Interviewer: The target is a xylose isomerase-like TIM barrel domain-containing protein from Bacillota: MGVEVKTMKFGVQLYSLRELAAREGAEAVLRTVAQAGYDGVEFAGFYDKTPDEMDALLKKYNLEPVSAHIGADSILPQMPYIDKLKIGNIFIPWVAKETFDDPEKFSAFCSQAADLQDLLAKKGILFGYHNHAHEFEDGQDRLARLLTALPWMKSELDVFWATVAGLDPVEYMKKLGDRLAFVHIKEAAKDALAEPQPIVGEGVVDMRGVFEEMKRGGIEWAVLEVEKYPCGEAEYLCRSLENMKKLAK

The starting design is a 67-residue minibinder: MIDPTKLSPAEFRNLIFGHRGELEYAEQYAWGNSLTSSPAYKESIAKVEAARRRLEEIKAQYFAANQ

The two are predicted to dock like this:
Amino acid sequence: MGVEVKTMKFGVQLYSLRELAAREGAEAVLRTVAQAGYDGVEFAGFYDKTPDEMDALLKKYNLEPVSAHIGADSILPQMPYIDKLKIGNIFIPWVAKETFDDPEKFSAFCSQAADLQDLLAKKGILFGYHNHAHEFEDGQDRLARLLTALPWMKSELDVFWATVAGLDPVEYMKKLGDRLAFVHIKEAAKDALAEPQPIVGEGVVDMRGVFEEMKRGGIEWAVLEVEKYPCGEAEYLCRSLENMKKLAK
Amino acid sequence: MIDPTKLSPAEFRNLIFGHRGELEYAEQYAWGNSLTSSPAYKESIAKVEAARRRLEEIKAQYFAANQ
């Protein structure tokens, strides 16, 4: 059985452009992503747009609405966006450490997630989890515990959060294996506490290893996220895309 | 209750990244609710403010103790 070779696509997690949205609105965000040369977007909310308005903007700028970060309690209320935009990948971006660590709360979350999976799977939607660093505190791997409890759940691995948690992101990607669906490309400075994120590939995250493992695993989407900028947003997006295309070769 | 004035640099780093993750999620949650619900939006803003205050208080206490 042969593995299908896929050309890697590049997206932007729109949380990255929250300040641009506040200054210039949602259309400016989408225009900036498209003009920088990205293929699609991952949502973290839908601004002041209705589903129809957002669909029109995505078509205007030829951007794929590939994924969204939506908390478990918000998936049903946001179904009109999921349906209209035909978002195929939903990632829960946060489960509190206390919920992981309390067996009754964790069981309740898993039950809620299973009910949502039944709904999302009928729509052909991939359902997963996006990590931060707290999942790995106290010498634990709470992400692995979640994925064991929910065997259908996929991971969107954020390599910045894995790195600052003290993990080798490449070794962790190998550990995830077929559970890995998406990768958040979020760069880190040597002093990640004090400094903004360097351009992708110019920091301390092993981006060469990350992209090699993405290619080996057939991961189609590299999703950029920026929390703190070292330069203007458009410049960051353009320069990071140039470097990511080189890494993806 | 963790006392930031007594943390090692490594312990401080880990605590700060935990709180930065919580703040990032709170901001994403607030952003996702800005167009859909007024009560959920007010709650989400309070969460962002609380998370930001906790993060800034931890930093201030640690750095004042380690000048």

How does it sit?

Designer: Mainly on its first helix. Binder F12, I16 and F17 gather around target L193, binder R20 and E24 form salt bridges with target E227 and K186 respectively, and binder E22 and Y25 lie against target W94. Further along, binder E27 and Q28 meet target Y15. Every structure and effect here comes from a prediction model, with no binding measured.

Interviewer: The first step is E24D with Q28R. How would you describe the impact on binding?

Designer: Negative, the prediction says. The shorter binder D24 keeps a hydrogen bond to target H132 but loses the salt bridge to K186. Binder R28 trades a hydrogen bond with target H69 for a salt bridge with E225, while approaching the positive K186. Either mutation could be responsible.

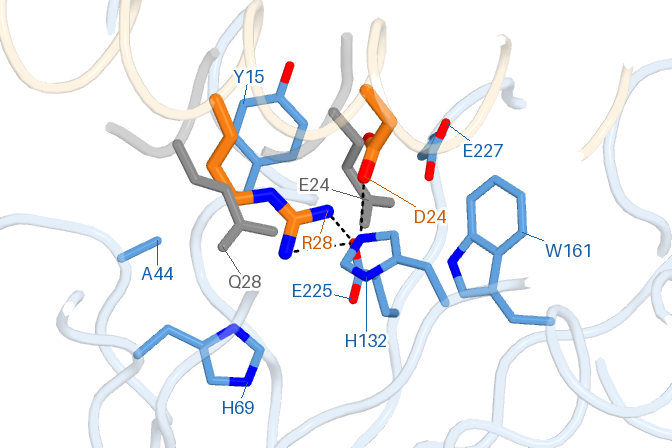
E24D and Q28R near target Y15, H69, H132 and E225, with old side chains gray, new ones orange and target residues blue. Dashes in these pictures mark polar contacts in a single prediction; only those that persist from model to model count as bonds in the text.

Interviewer: Is the Y25I, L35Y variant worse at binding than the parent sequence, our best so far?

Designer: Yes, it's predicted to be worse. Binder I25 still rests on target P93 and W94, though without an aromatic ring. In the binder's loop, Y35 keeps target D48 but loses Y47. Binder E24 also loses its salt bridge, which may contribute.

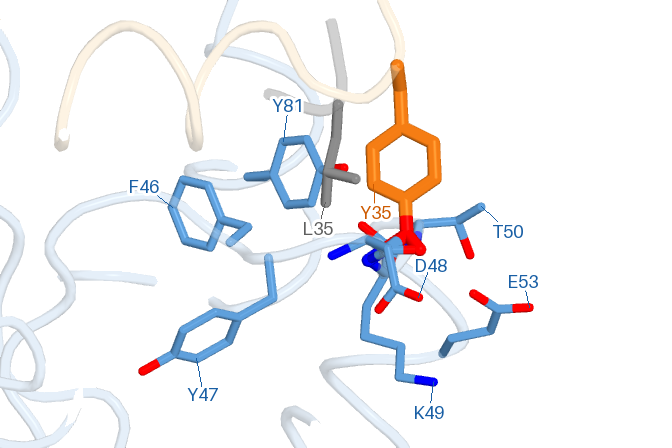
L35Y beside target Y47, D48 and Y81.

Interviewer: I only have budget for variants that improve binding. Does F17Y, E22D, E24R, L35I qualify?

Designer: It doesn't; predicted binding drops sharply. There is no reliable placement to read contacts from. Reversing the charge of binder E24 beside target K186 is one suspect, but the mutations can't be separated.

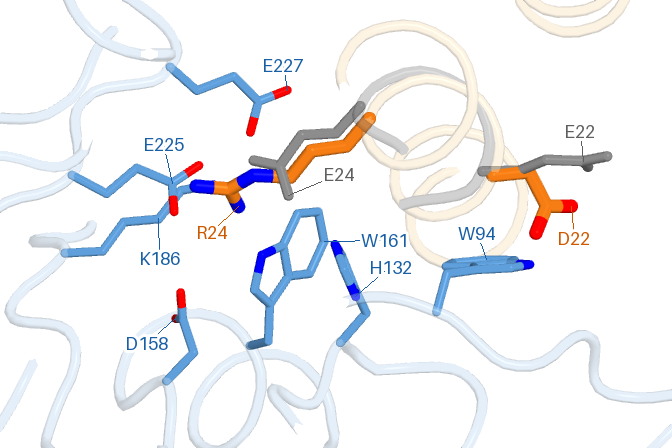
E24R and E22D, laid onto the earlier pose, near target W94, K186 and E227.

Interviewer: What is the impact of R13E, G21F, Y25F and E27L together?

Designer: Strongly negative in the model, and the binder sits differently. Its positions 13 and 27 let go of target V164 and Y15, losing their hydrogen bonds. Binder F21 and F25 both contact target P93 and W94. A ring where glycine leaves room may force the shift.

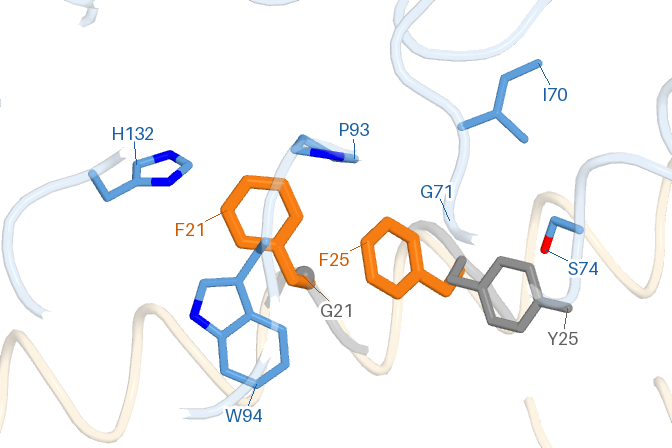
Y25F and G21F near target P93, W94 and H132, with the old binder laid onto the new pose.

Interviewer: Is Q28N alone worse than the parent sequence?

Designer: Yes, computed binding is worse. Binder N28 keeps target A44 but loses Y15 and the hydrogen bond to H69. Asparagine offers the same amide one carbon shorter, so reach probably matters here. Binder E24 again loses its salt bridge.

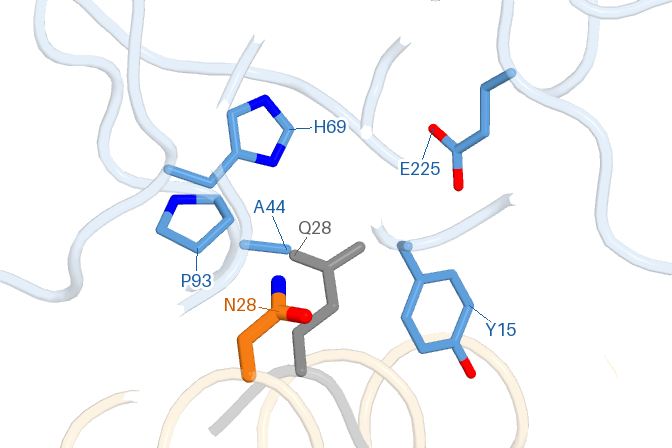
Q28N among target Y15, A44 and H69.

Interviewer: Does F17M with Y29N earn a place in my budget?

Designer: It doesn't; expected binding goes down. Binder M17 holds target V164 and L193 and picks up F160, but gives up W161 and A192. Binder Y29 only grazes target S74 to begin with, so I suspect the missing ring at 17.

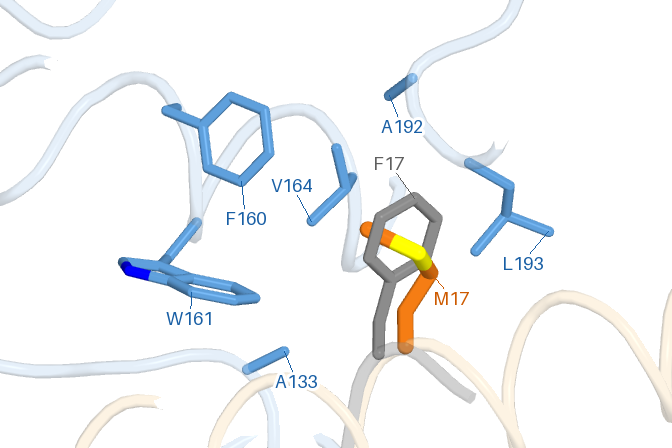
F17M among target F160, W161, V164 and L193.

Interviewer: How do R13I and E27K affect binding?

Designer: Very negatively, by prediction. The model can't place this variant with any certainty. In the parent sequence, R13 hydrogen bonds to the backbone of target V164, which an isoleucine side chain cannot do, and binder E27 bonds to target Y15. Lysine there might also be repelled by target R18.

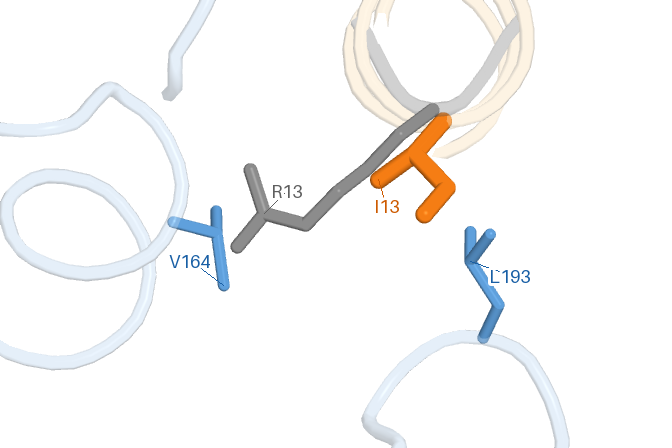
R13I, laid onto the earlier pose, beside target V164 and L193.

Interviewer: Is E22Y worse at binding than the parent sequence?

Designer: No, it's predicted to be better, and it joins the parent sequence. Both side chains lie against target W94, but an aromatic ring plausibly suits tryptophan better than a carboxylate does. Elsewhere, binder N14 gains contact with target E137, and binder N33 hydrogen bonds to target S74.

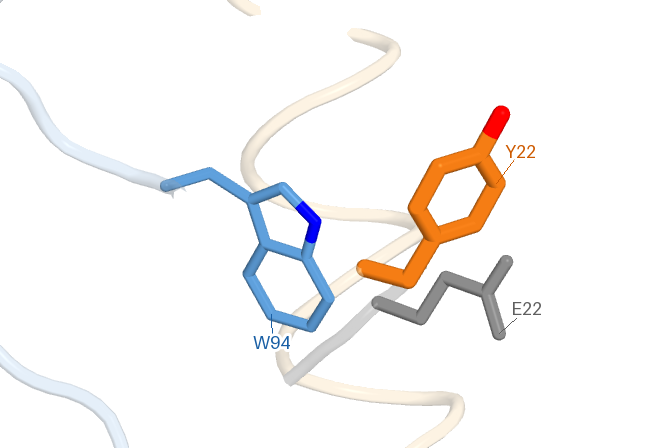
E22Y beside target W94.

Interviewer: Does R20Q with K59E qualify for the budget?

Designer: It doesn't; modelled binding falls steeply. Binder Q20 loses both the salt bridge to target E227 and the hydrogen bond to the A192 backbone. On the binder's second helix, E59 loses lysine's bond to the backbone of target L193. Both mutations remove long, positive hydrogen bond donors, and either could matter.

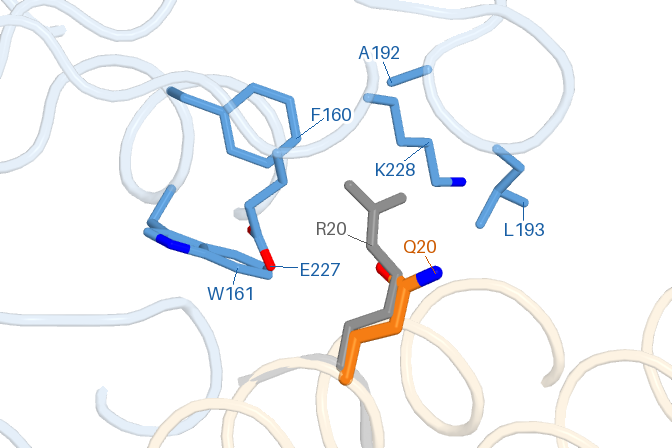
R20Q near target W161, A192, E227 and K228.

Interviewer: How would you describe the impact of Y25F alone?

Designer: Negligible, the model suggests, so tyrosine stays. Binder F25 covers target P93 and W94 just as Y25 does, which implies that the hydroxyl adds little.

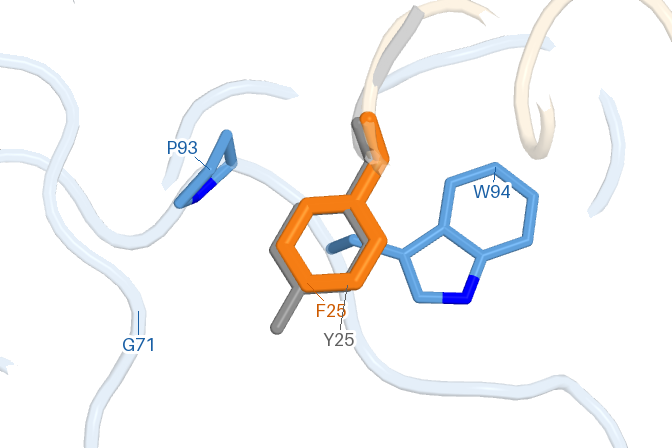
Y25F beside target G71, P93 and W94.

Interviewer: Is R13K, N14I, E27R, F63E worse than the parent sequence?

Designer: Yes, far worse in the prediction, with no trustworthy pose. The mutations replace binder residues that engage target V164, E137 and Y15. This is another large loss involving binder E27, though always alongside a change at 13.

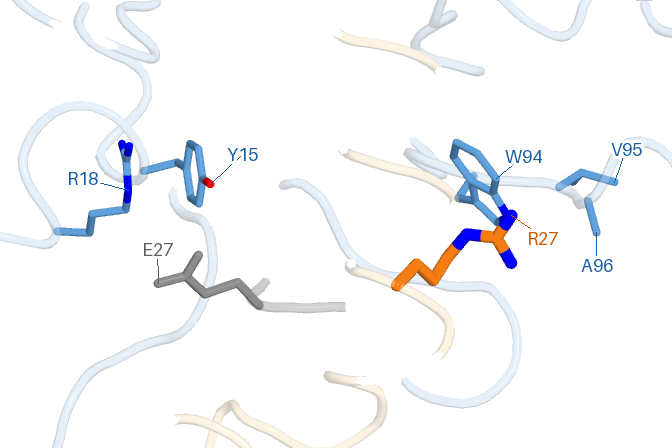
E27R, laid onto the earlier pose, near target Y15 and R18.

Interviewer: Would G18S, Q28M, W31M and F63Y together merit my budget?

Designer: They would; predicted binding goes up, and all are carried forward. Binder S18 adds a hydrogen bond to target E137. Binder M28 replaces the hydrogen bond to target H69 with packing against Q13, Y15 and H69, consistent with a need for reach. Binder M31 keeps tryptophan's contacts with target Y15, R18 and A44, while binder Y63 makes no lasting contact. No single mutation can take the credit.

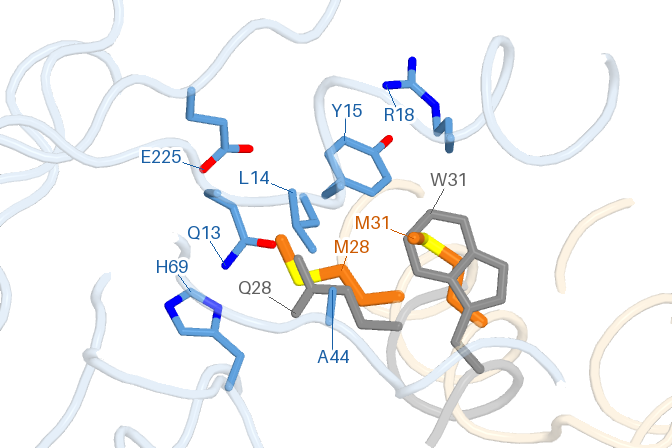
W31M and Q28M among target Q13, Y15, R18, A44 and H69.

Interviewer: What impact do N14Q and A50R have?

Designer: Positive, by prediction, so both are kept. The longer binder Q14 settles against target E137, which asparagine only brushes in the parent sequence. Position 50, on the binder's second helix, has no stable contact either way. That points toward Q14 without proving it.

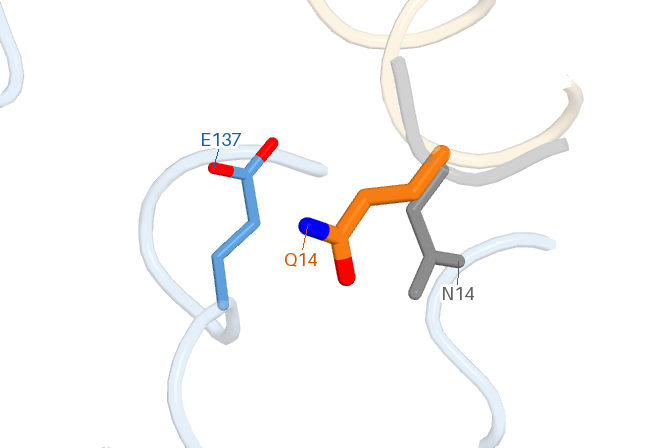
N14Q beside target E137.

Interviewer: Is L35P with V48I worse than the parent sequence?

Designer: No, it's computed to be better, and both carry forward. The direct contacts don't explain why: binder P35 gives up most of leucine's contact with target D48, K49 and Y81, and binder I48 stays off the interface. Proline may stiffen the loop helpfully, since nearby binder M31 gains target Y47 and the backbone of binder G32 bonds to target Q78.

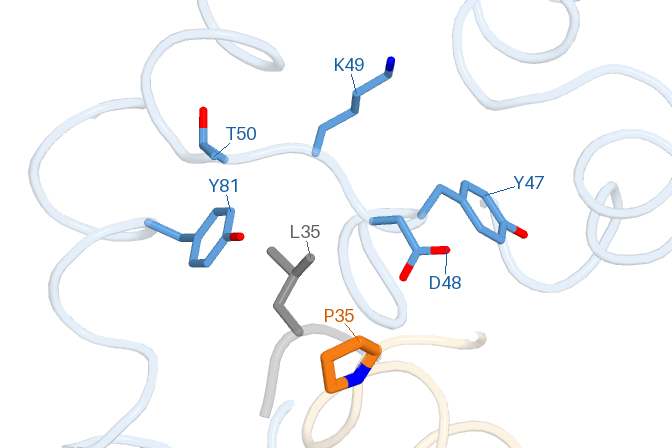
L35P near target Y47, D48, K49 and Y81.

Interviewer: Does Y63R qualify for the budget?

Designer: It doesn't; expected binding is flat, so Y63 stays. That binder tyrosine only skims target D191 and L193, and arginine finds no steady partner, so there seems little to gain or lose.

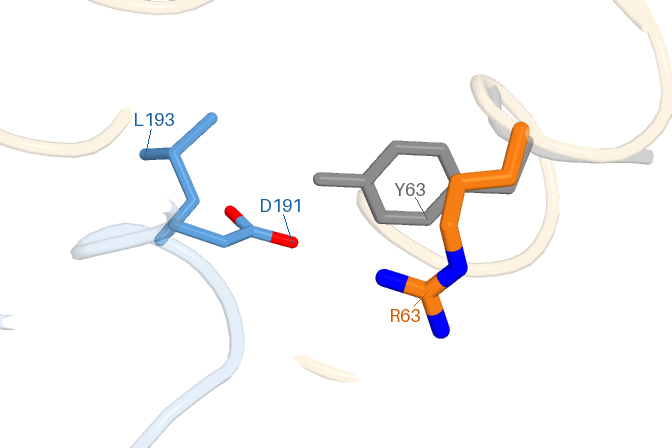
Y63R near target D191 and L193.

Interviewer: And the impact of R13N with Y29R?

Designer: Negligible in the model, and neither is kept. By now binder R13 only lightly touches target V164 and L193, and N13 still brushes the latter. Binder R29 loses a marginal contact with target S74. Arginine at 13 appears dispensable in this parent sequence.

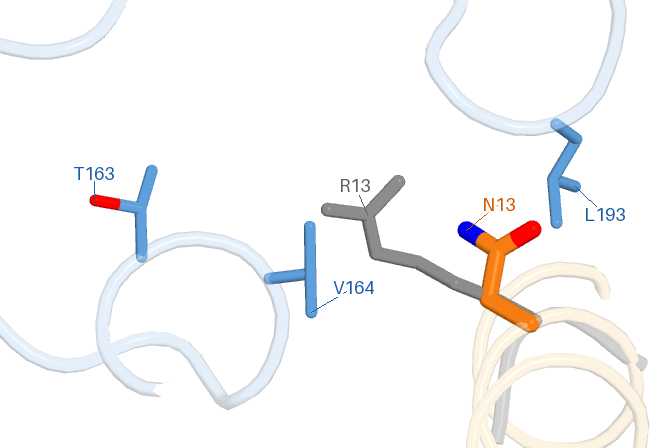
R13N near target V164 and L193.

Interviewer: Is F17Y, R20T, G21R, N33D worse than the parent sequence?

Designer: Yes, predicted to be far worse, and no dependable pose emerges. Binder T20 cannot form arginine's salt bridge with target E227, and binder R21 may crowd target W94, H132 and W161. Those are guesses, since the other mutations also alter contacting residues.

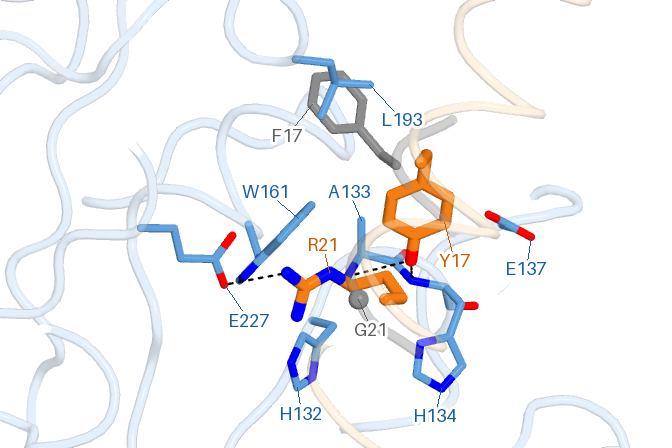
F17Y and G21R, laid onto the earlier pose, near target H132, W161 and L193.

Interviewer: Which design is best overall?

Designer: The one carrying N14Q, G18S, E22Y, Q28M, W31M, L35P, V48I, A50R and F63Y. It is predicted to bind far better than the start, with a confidently modelled interface: MIDPTKLSPAEFRQLIFSHRGYLEYAEMYAMGNSPTSSPAYKESIAKIERARRRLEEIKAQYYAANQ

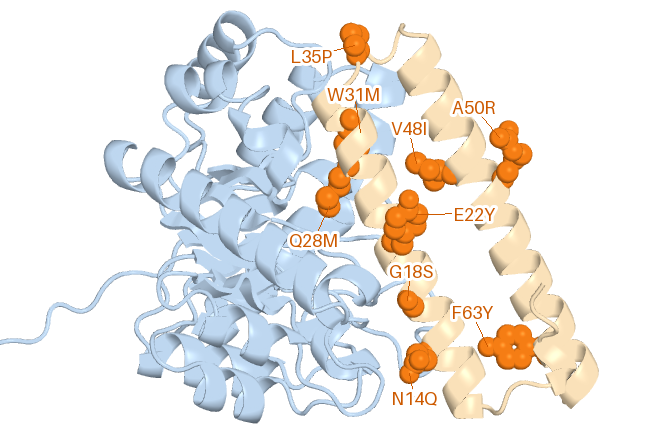
The final complex, with the target pale blue, the binder pale orange and side chains that differ from the start as orange spheres.

Interviewer: So what does this target want from a binder?

Designer: The predictions favor a helix combining hydrophobic patches with well-placed charges. Binder F12, I16 and F17 cover target L193, with F17 also reaching target W161. Aromatic rings at binder 22 and 25 suit target W94; Y22 is the one gain traced to a single mutation, while 25 accepts tyrosine or phenylalanine. Binder 28 seems to need a long, uncharged side chain near target Y15 and H69.

Among polar contacts, the favored designs keep binder R20, E24, E27 and K59, facing target E227, K186, Y15 and the L193 backbone respectively. Binder Q14 and S18 beside target E137, and proline in the loop, each come with gains, though in company with other mutations.

The predictions argue against shortening binder 28 and, less certainly because the mutations come in groups, against bulk at 21, losing the rings at 17 or 25, shortening E24, and removing or reversing those charges.